Minibinder variants against tRNA(adenine(34)) deaminase

A tryptophan near the N terminus marks this site on tRNA(adenine(34)) deaminase. Around it, the target offers helical surfaces with charged and hydrophobic side chains, and a strand with accessible backbone.

Target sequence: MNKWMKIAYEEAITGMSANHGGPFGAVIIKDNKVIAAAHNQVLKSKDPTAHAEINVIRKASKILNNFDLSDCTLYTTCQPCPMCLGAIFWARIKVVYYGATKADAAKGGFDDHRFYEMMAGKNNEVSLKQIDHQENAELFQQWNKKTDAQQY

Starting minibinder, 81 residues: QSIDDYSPDDVSIAIYFFLRYKYRVSGEDIDAALYFLYRNSASESLAYLRERFGVSDDDVDAMYAFAESGDLDAYIAYLRQ

Backbone model:
């Protein structure tokens, strides 16, 4: 097993064995050093977003004091779901190594197929309704006028 | 031979598994140790571990044996004793 993936794997074992969540672990590497390691904590935290990838990105960002992780590499035990892939995008991480596939996760009861269907416009499980468009759009004009705004 | 002469990746791995399996420390203690290793040399990080966790000479010898051999499975087996 790849040495970095071994850390992500042992995080998954630790979290699953302690009933923190499903068998998912991740590690972030920078400059050939382990920056952060984490696992799924959805059950322990009562947080539906507390996936291994989300947790490790948050830890690494705090440790590095930076939201830009573009010089980091992510190893994760399973193919990221669309939520986690979005988090990886916002973190600017360009290289992700994963082990198990989404098909493997589905066999364990972790099926994100409906998430992909929703993103493709093929189901309406989340109803998106627009209201107050003009007033809320003006927030971006206010942002553009904010002289100390930091883009991200 | 100094721990600073070993690859940073082997040192980083050795420290992670040491804390995970030997001392079974909290995730917060692992995070703090990894943060210390990020900011400091391997020698300073080993001194930190010795002071905070009372790392034995046998534990240090196992870390060196791993760094020389690259045998992670043997190292983990030592830690789980």
């Amino acid at each position: 097993m790849n040495k970095w993936m071994k850390i992500a794997y042992e995080e998954a074992i630790t979290g699953m064995s302690a009933n923190h969540g499903g068998p998912f672990g991740a590690v972030i590497i920078k400059d050939n050093k382990v920056i952060a390691a984490a696992h799924n904590q959805v059950l322990k935290s009562k947080d539906p977003t507390a996936h291994a990838e989300i947790n490790v990105i948050r830890k690494a960002s705090k440790i590095l004091n930076n939201f830009d992780l573009s010089d980091c590499t992510l190893y994760t035990t399973c193919q990221p779901c669309p939520m986690c892939l979005g988090a990886i995008f916002w973190a600017r991480i360009k290289v992700v190594y994963y082990g198990a596939t989404k098909a493997d996760a589905a066999k364990g009861g972790f099926d994100d197929h409906r998430f992909y269907e929703m993103m493709a416009g093929k189901n309406n499980e989340v109803s998106l309704k627009q209201i107050d468009h003009q007033e809320n759009a003006e927030l971006f004009q206010q942002w553009n006028k904010k002289t100390d705004a930091q883009q991200y | 031979q100094s721990i600073d002469d070993y690859s940073p990746d082997d040192v980083s791995i050795a420290i992670y598994f040491f804390l995970r399996y030997k001392y079974r420390v909290s995730g917060e203690d692992i995070d703090a140790a990894l943060y210390f290793l990020y900011r400091n040399s391997a020698s300073e990080s080993l001194a930190y571990l010795r002071e905070r966790f009372g790392v034995s000479d046998d534990d240090v010898d196992a870390m060196y044996a791993f760094a020389e051999s690259g045998d992670l499975d043997a190292y983990i087996a030592y830690l789980r004793q």

Every structure and outcome here is computed, and none rests on a binding measurement.

At the start, binder helix 1 lies along the target helix bearing K3, W4, K6, I7, E10 and E11, and reaches the target strand at K33 and V34. Binder helix 2 meets that strand and target K59, I63 and L64, while helix 5 touches target K6. Each round mutates the working design, meaning the best binder so far, and is judged against it. Mutations carry forward only where stated.

Round 1. Binder Y35, in helix 2, rests against target I63. What does Y35→F do? Prediction: The variant comes out about level with the working design. F35 still meets target I63, and binder R20 gains contact with target T14. The tyrosine hydroxyl appears to contribute little here.

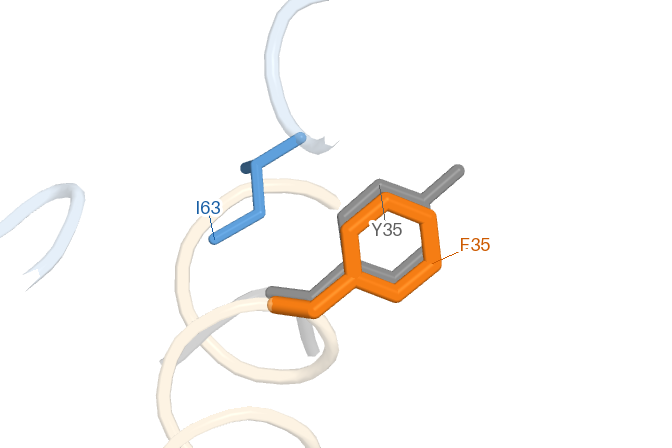
Y35→F is shown beside target I63, with the old side chain gray, the new one orange and the target residue blue. Each close-up shows one of several predicted models, with close polar atoms joined by dashes; the text follows the consensus of the predictions, so the two can differ.

Round 2. In helix 2, binder L37 makes a backbone hydrogen bond to target K33. How does L37→N fare? Prediction: It outperforms the working design by a wide margin in silico and is carried forward. N37 keeps the bond, binder Y38 gains both packing and a backbone hydrogen bond with target K33, and binder R20 reaches target T14. Asparagine often suits helix ends and may help the neighboring backbone settle against the strand.

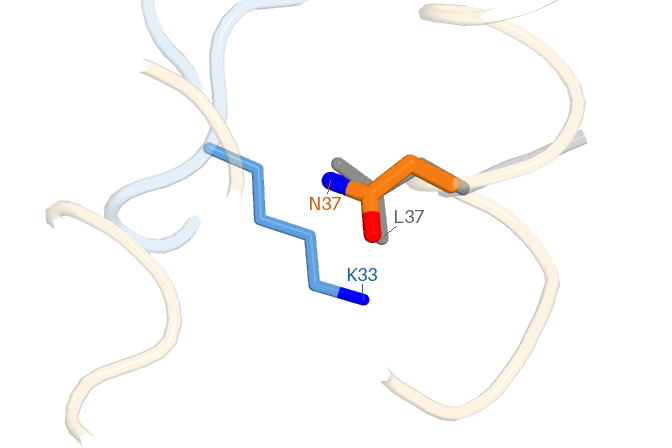
L37→N is shown with target K33.

Round 3. Binder R39 in helix 2 hydrogen-bonds to the backbone of target I63, and L72 in helix 5 lies against target K3 and K6. What follows from R39→L/L72→Q? Prediction: The calculation disfavors the pair. L39 has no lasting target contact, while Q72 still touches both lysines and bonds to the backbone of target K3. Losing the arginine's bond or making position 72 polar could each be responsible.

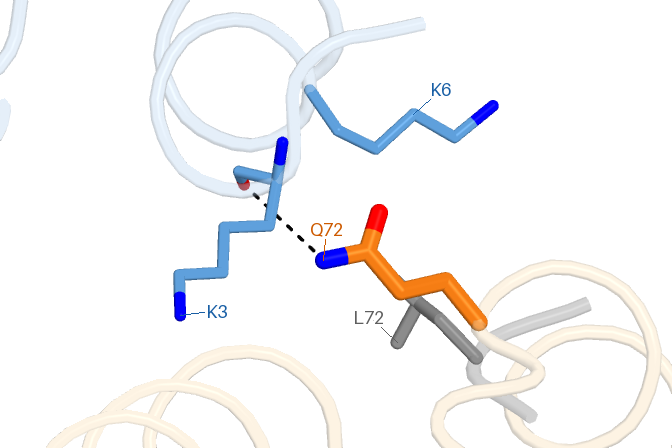
L72→Q appears beside target K3 and K6.

Round 4. Binder Y16 in helix 1 touches target I7, E10, E11 and A37 and hydrogen-bonds to E11, while binder Y35 meets target I63. Where does Y16→F/Y35→W land? Prediction: It comes out behind. F16 retains only target I7, W35 stays on target I63, and binder S12 loses its packing with target V34. The missing hydroxyl probably unseats the ring at position 16, though the bulky tryptophan may share the blame.

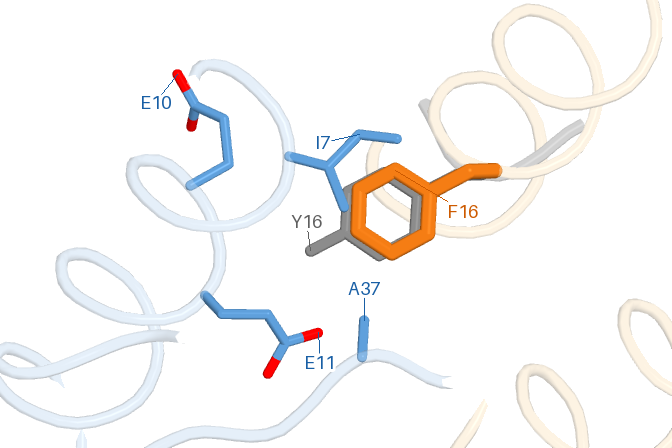
Y16→F is drawn with target I7, E10, E11 and A37.

Round 5. Binder Y38 in helix 2 nestles among target K30, K33, I35 and L64, with a backbone hydrogen bond to K33. What is the effect of Y38→G? Prediction: The variant underperforms heavily in silico. G38 only grazes target K33. The ring likely fills the space between the target's strand and helix, and glycine may also loosen the binder's backbone.

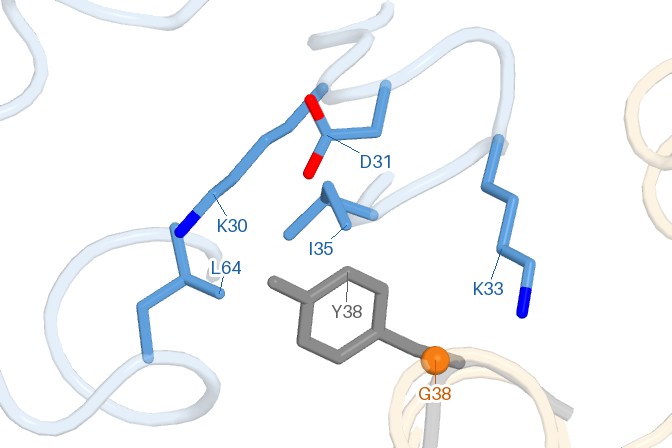
Y38→G is shown among target K30, D31, K33, I35 and L64.

Round 6. Binder F17 in helix 1 covers target K6, I7 and E10, and L34 in helix 2 touches target V34. What happens with F17→S/L34→P? Prediction: The pair falls far behind. The binder cannot be placed reliably, so there are no new contacts to interpret. Proline may disrupt helix 2, but its effect is not separated from that of the serine.

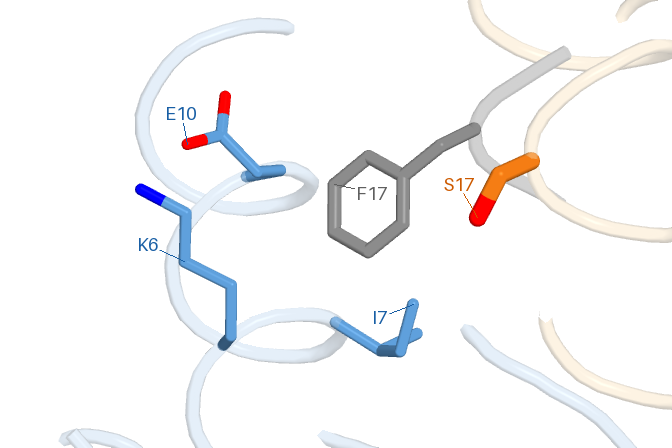
F17→S appears with target K6, I7 and E10.

Round 7. Binder S12 in helix 1 sits against target K33 and V34 and hydrogen-bonds to the V34 backbone, while R80 in helix 5 just brushes target E10. How does S12→W/R80→H compare? Prediction: It is strongly disfavored by the calculation. No dependable arrangement of the complex emerges. Tryptophan is plausibly too large for the serine's place beside the strand, although the histidine may also matter.

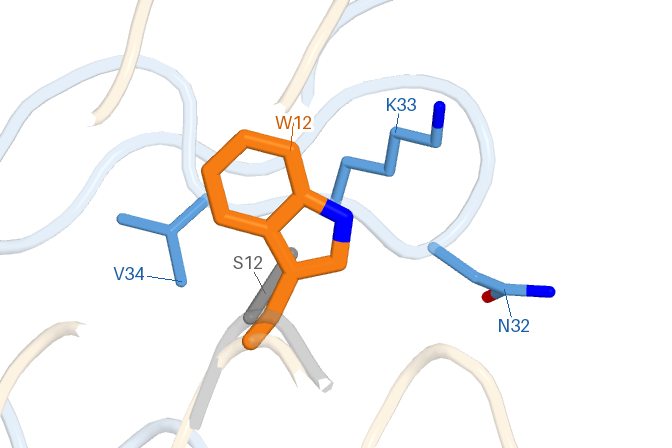
S12→W is drawn beside target N32, K33 and V34.

Round 8. In helix 2, binder D31 forms a salt bridge with target K59, and Y38 contacts target K30, K33, I35 and L64. What comes of D31→E/Y38→Q? Prediction: This variant trails the working design by a large margin. E31 trades the salt bridge for contact with target I63, Q38 keeps only target L64, and binder N40 loses its backbone hydrogen bond to target K33. Glutamine seems a poor substitute for the broad ring, and the lost charge pair may add to the cost.

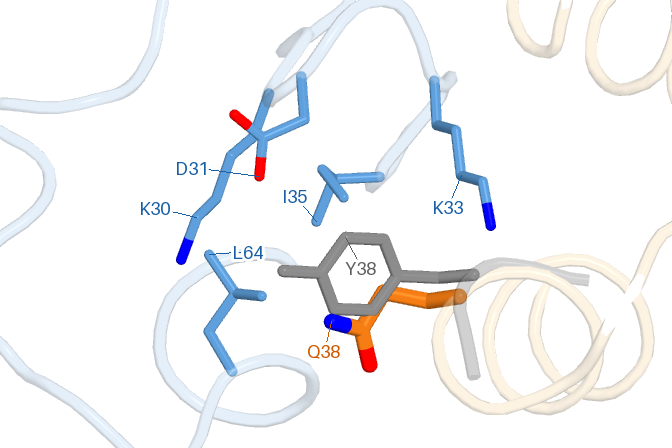
Y38→Q is shown with target K30, D31, K33, I35 and L64.

Round 9. Binder S12 and Y38 both hydrogen-bond to the target strand, at V34 and K33 respectively. What does S12→Y/Y38→Q bring? Prediction: It underperforms severely in silico. The binder's position is too uncertain to assign contacts. Crowding at position 12 and reduced packing at position 38 could both disturb the fit along the strand.

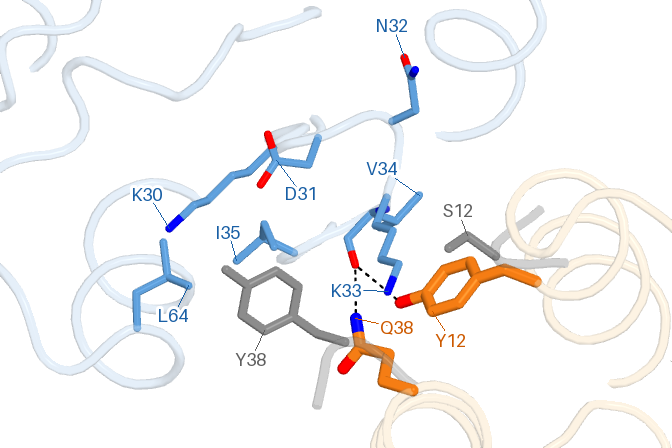
S12→Y/Y38→Q appears with target K30 through I35 and L64.

Round 10. Binder N37 has a backbone hydrogen bond to target K33, and D73 in helix 5 has a salt bridge with target K6. How does N37→T/D73→N turn out? Prediction: The pair comes out behind. T37 preserves the bond, but N73 hardly reaches target K6, and binder S12 loses packing with target V34. The cause may be the missing negative charge, or the different backbone preferences of branched threonine.

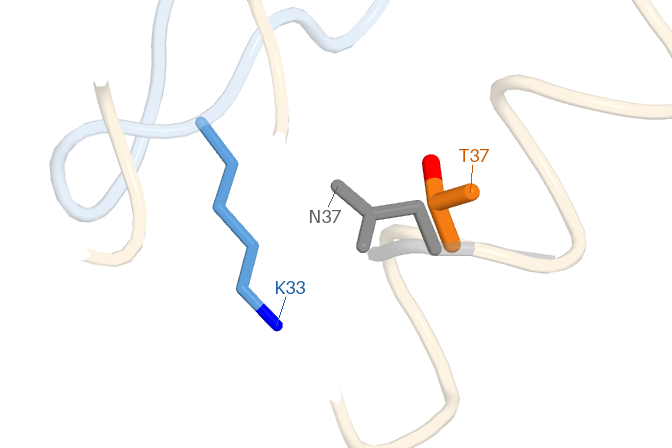
N37→T is drawn next to target K33.

Round 11. Binder L72 lies against target K3 and K6. What does L72→K change? Prediction: The calculation disfavors it sharply. K72 contacts only target K6, and binder Y38 loses its packing with target K33. Leucine probably suits the hydrocarbon stems of the target's lysines, whereas another lysine brings like charges together.

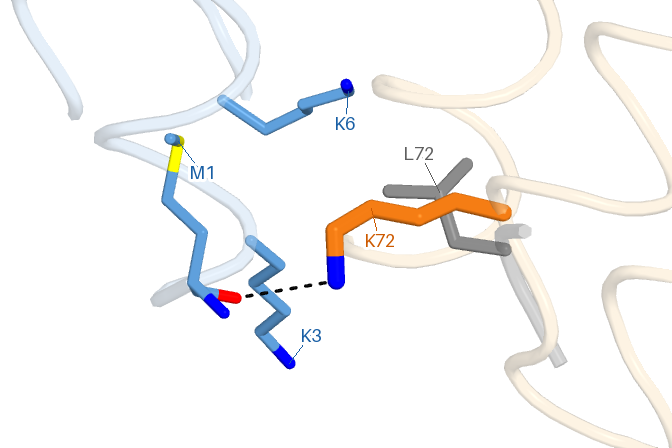
L72→K is shown beside target M1, K3 and K6.

Round 12. Binder S12 adjoins target K33 and V34, and its helix 1 neighbor I13 touches target K3 and W4. Where does S12→M/I13→W stand? Prediction: It finishes far behind the working design. The modelled complex is too uncertain to read. Enlarging adjacent interface residues may hold helix 1 away from the target, with neither mutation singled out.

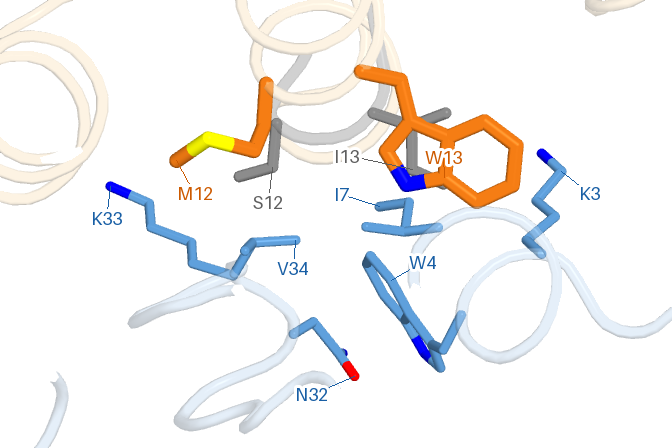
S12→M/I13→W appears with target K3, W4, I7, N32, K33 and V34.

Round 13. Binder R20 in helix 1 touches target E10 and T14 and forms a salt bridge with E11, while binder D73 pairs with target K6. What results from R20→N/D73→Y? Prediction: In silico, the variant underperforms by a wide margin. N20 only skims target E10 and T14, and Y73 makes no persistent contact. Both salt bridges vanish, which suggests that charge pairing along this helix matters, without showing which pair matters more.

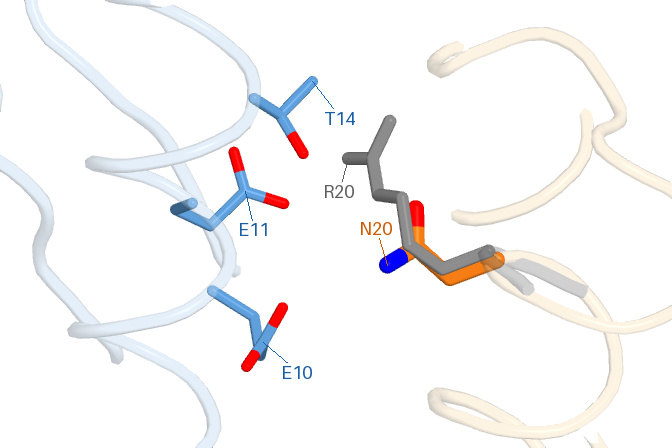
R20→N is drawn with target E10, E11 and T14.

Round 14. Binder S12 lies against target K33 and bonds to the backbone of target V34. What does S12→Y do alone? Prediction: It is heavily disfavored by the calculation. The binder finds no trustworthy placement. This mutation is enough to cause a large setback, probably because an aromatic ring cannot fit where serine approaches the strand.

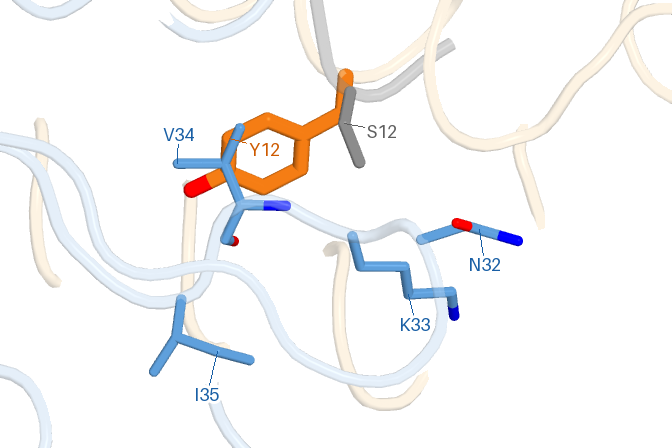
S12→Y is shown with target N32, K33, V34 and I35.

Round 15. In helix 1, binder D9 touches target K3, W4 and N32, with a salt bridge to K3 and a backbone-to-backbone hydrogen bond to N32. Binder Y21 touches and hydrogen-bonds to target E10. How does D9→E/Y21→L fare? Prediction: It comes out far ahead and becomes the working design. E9 keeps the target W4 contact and N32 bond but loses the salt bridge. L21 meets target E10 without a hydrogen bond, and binder I76 loses packing with target K6. These losses do not explain the gain. Both new residues favor helices more than the old ones and might stabilize helix 1.

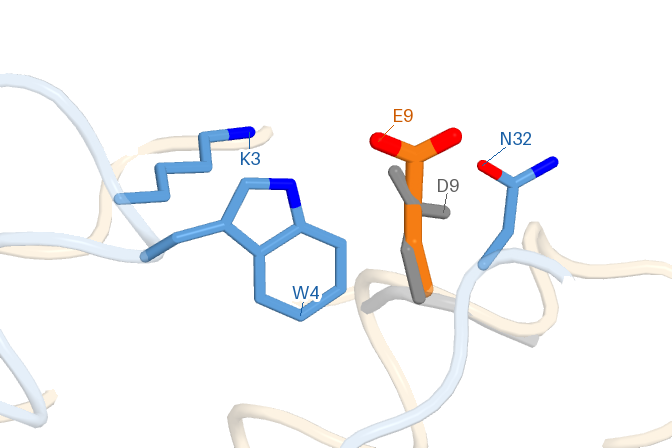
D9→E appears beside target K3, W4 and N32.

Round 16. Binder E9 touches target W4 and bonds to the backbone of target N32, while F17 covers target K6, I7 and E10. What follows from E9→G/F17→A? Prediction: The calculation finds little difference, and the working design stays. G9 keeps the backbone bond, and A17 has no stable contact. Binder S7 gains a hydrogen bond to target N32, and binder I13 and I76 pick up target I7 and K6 respectively. Meanwhile, binder Y16 loses target E10, and Y38 loses its bond to target D31 and packing with K33. The gains may offset the losses.

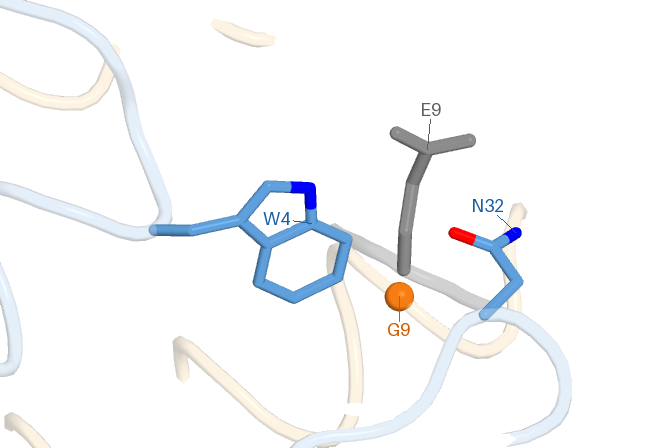
E9→G is drawn with target W4 and N32.

Round 17. Binder F18 in helix 1 has no regular contact with the target, and Y35 rests on target I63. What is the effect of F18→L/Y35→A? Prediction: The calculation favors the pair, and both mutations join the working design. L18 remains off the interface, A35 still meets target I63, and binder R39 gains a hydrogen bond to the I63 backbone. Alanine may let helix 2 sit more snugly, or leucine may improve the binder's internal packing.

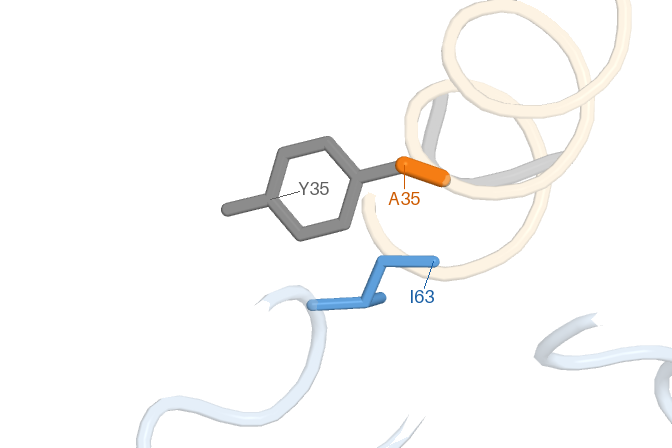
Y35→A is shown next to target I63.

Round 18. Binder S12 still meets target K33 and V34, and I76 in helix 5 only lightly touches target K6. How does S12→Y/I76→F compare? Prediction: It comes out a long way behind. Y12 contacts target N32 and hydrogen-bonds to K33 but gives up the V34 bond, while F76 holds no contact. Binder E9 and N37 lose their backbone bonds to target N32 and K33, and binder Y16 leaves target A37. Although binder E9 and R20 gain contact with target K3 and E10, the tyrosine seems to pry the binder away from the strand.

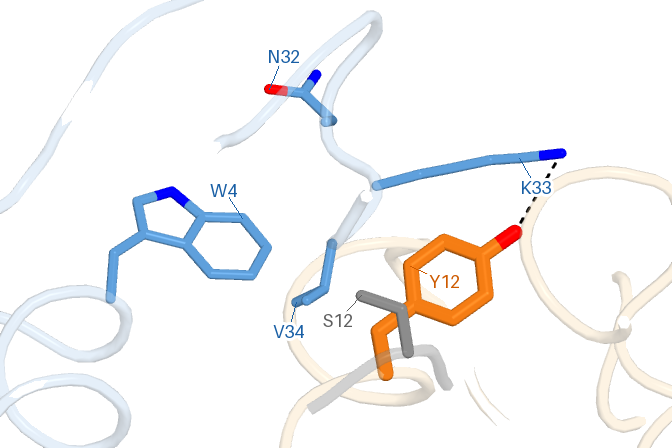
S12→Y appears with target W4, N32, K33 and V34.

Round 19. Binder D10 in helix 1 forms a salt bridge with target K3, and F17 lies over target K6, I7 and E10. What comes of D10→F/F17→V? Prediction: The variant greatly underperforms in silico. F10 scarcely reaches target K3, and V17 has no consistent contact. Binder E9 picks up a salt bridge to target K3 and packing with N32, but binder Y16 and L21 lose target E10, and Y38 loses target K30. Since the ring at position 17 is dispensable in round 16, replacing the aspartate or placing branched valine in the helix is a likelier cause.

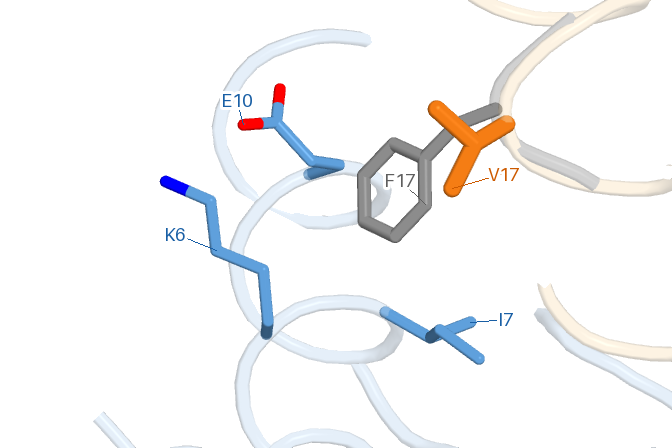
F17→V is drawn beside target K6, I7 and E10.

The best design overall carries D9→E/F18→L/Y21→L/Y35→A/L37→N and comes out far ahead of the start in the prediction, with a confidently modelled interface.

Final sequence: QSIDDYSPEDVSIAIYFLLRLKYRVSGEDIDAALAFNYRNSASESLAYLRERFGVSDDDVDAMYAFAESGDLDAYIAYLRQ

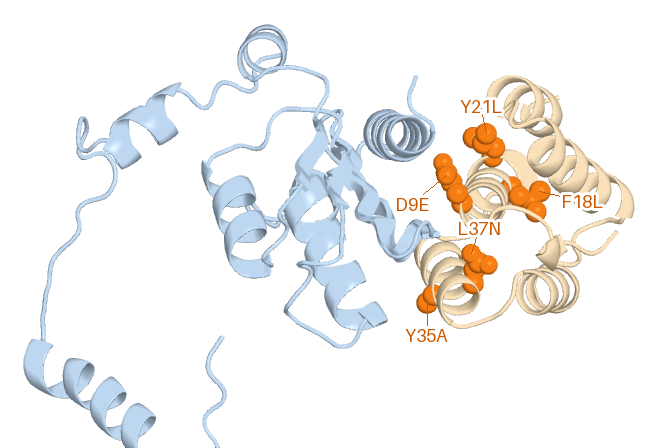
The final complex shows the target in pale blue and the binder in pale orange, with side chains that differ from the start as orange spheres.

The predictions favor a binder that fits closely along target N32, K33 and V34, with backbone hydrogen bonds from binder positions 9, 37, 38 and 40. Single mutations give the clearest guidance: a small serine at binder position 12, asparagine at 37, and a large side chain at 38, where tyrosine spans the target's strand and L64. Binder position 72 does much better with leucine than with lysine against target K3 and K6.

Paired mutations give more tentative support to complementary charges, with binder D10, D73 and D31 facing target K3, K6 and K59, and binder R20 joining the Y16 hydroxyl at target E11. The favored design also keeps hydrophobic I13 against target W4 and L34 against target V34. It combines E9 with L21 and L18 with A35, though their individual contributions are unresolved. Binder position 35 needs no aromatic ring, and position 17 can do without one in at least one combination.

The calculations argue against bulk at binder position 12, removal of the ring at 38 and positive charge at 72. With less certainty, they also disfavor proline within helix 2 and the loss of the charged side chains at binder positions 10, 20 and 73.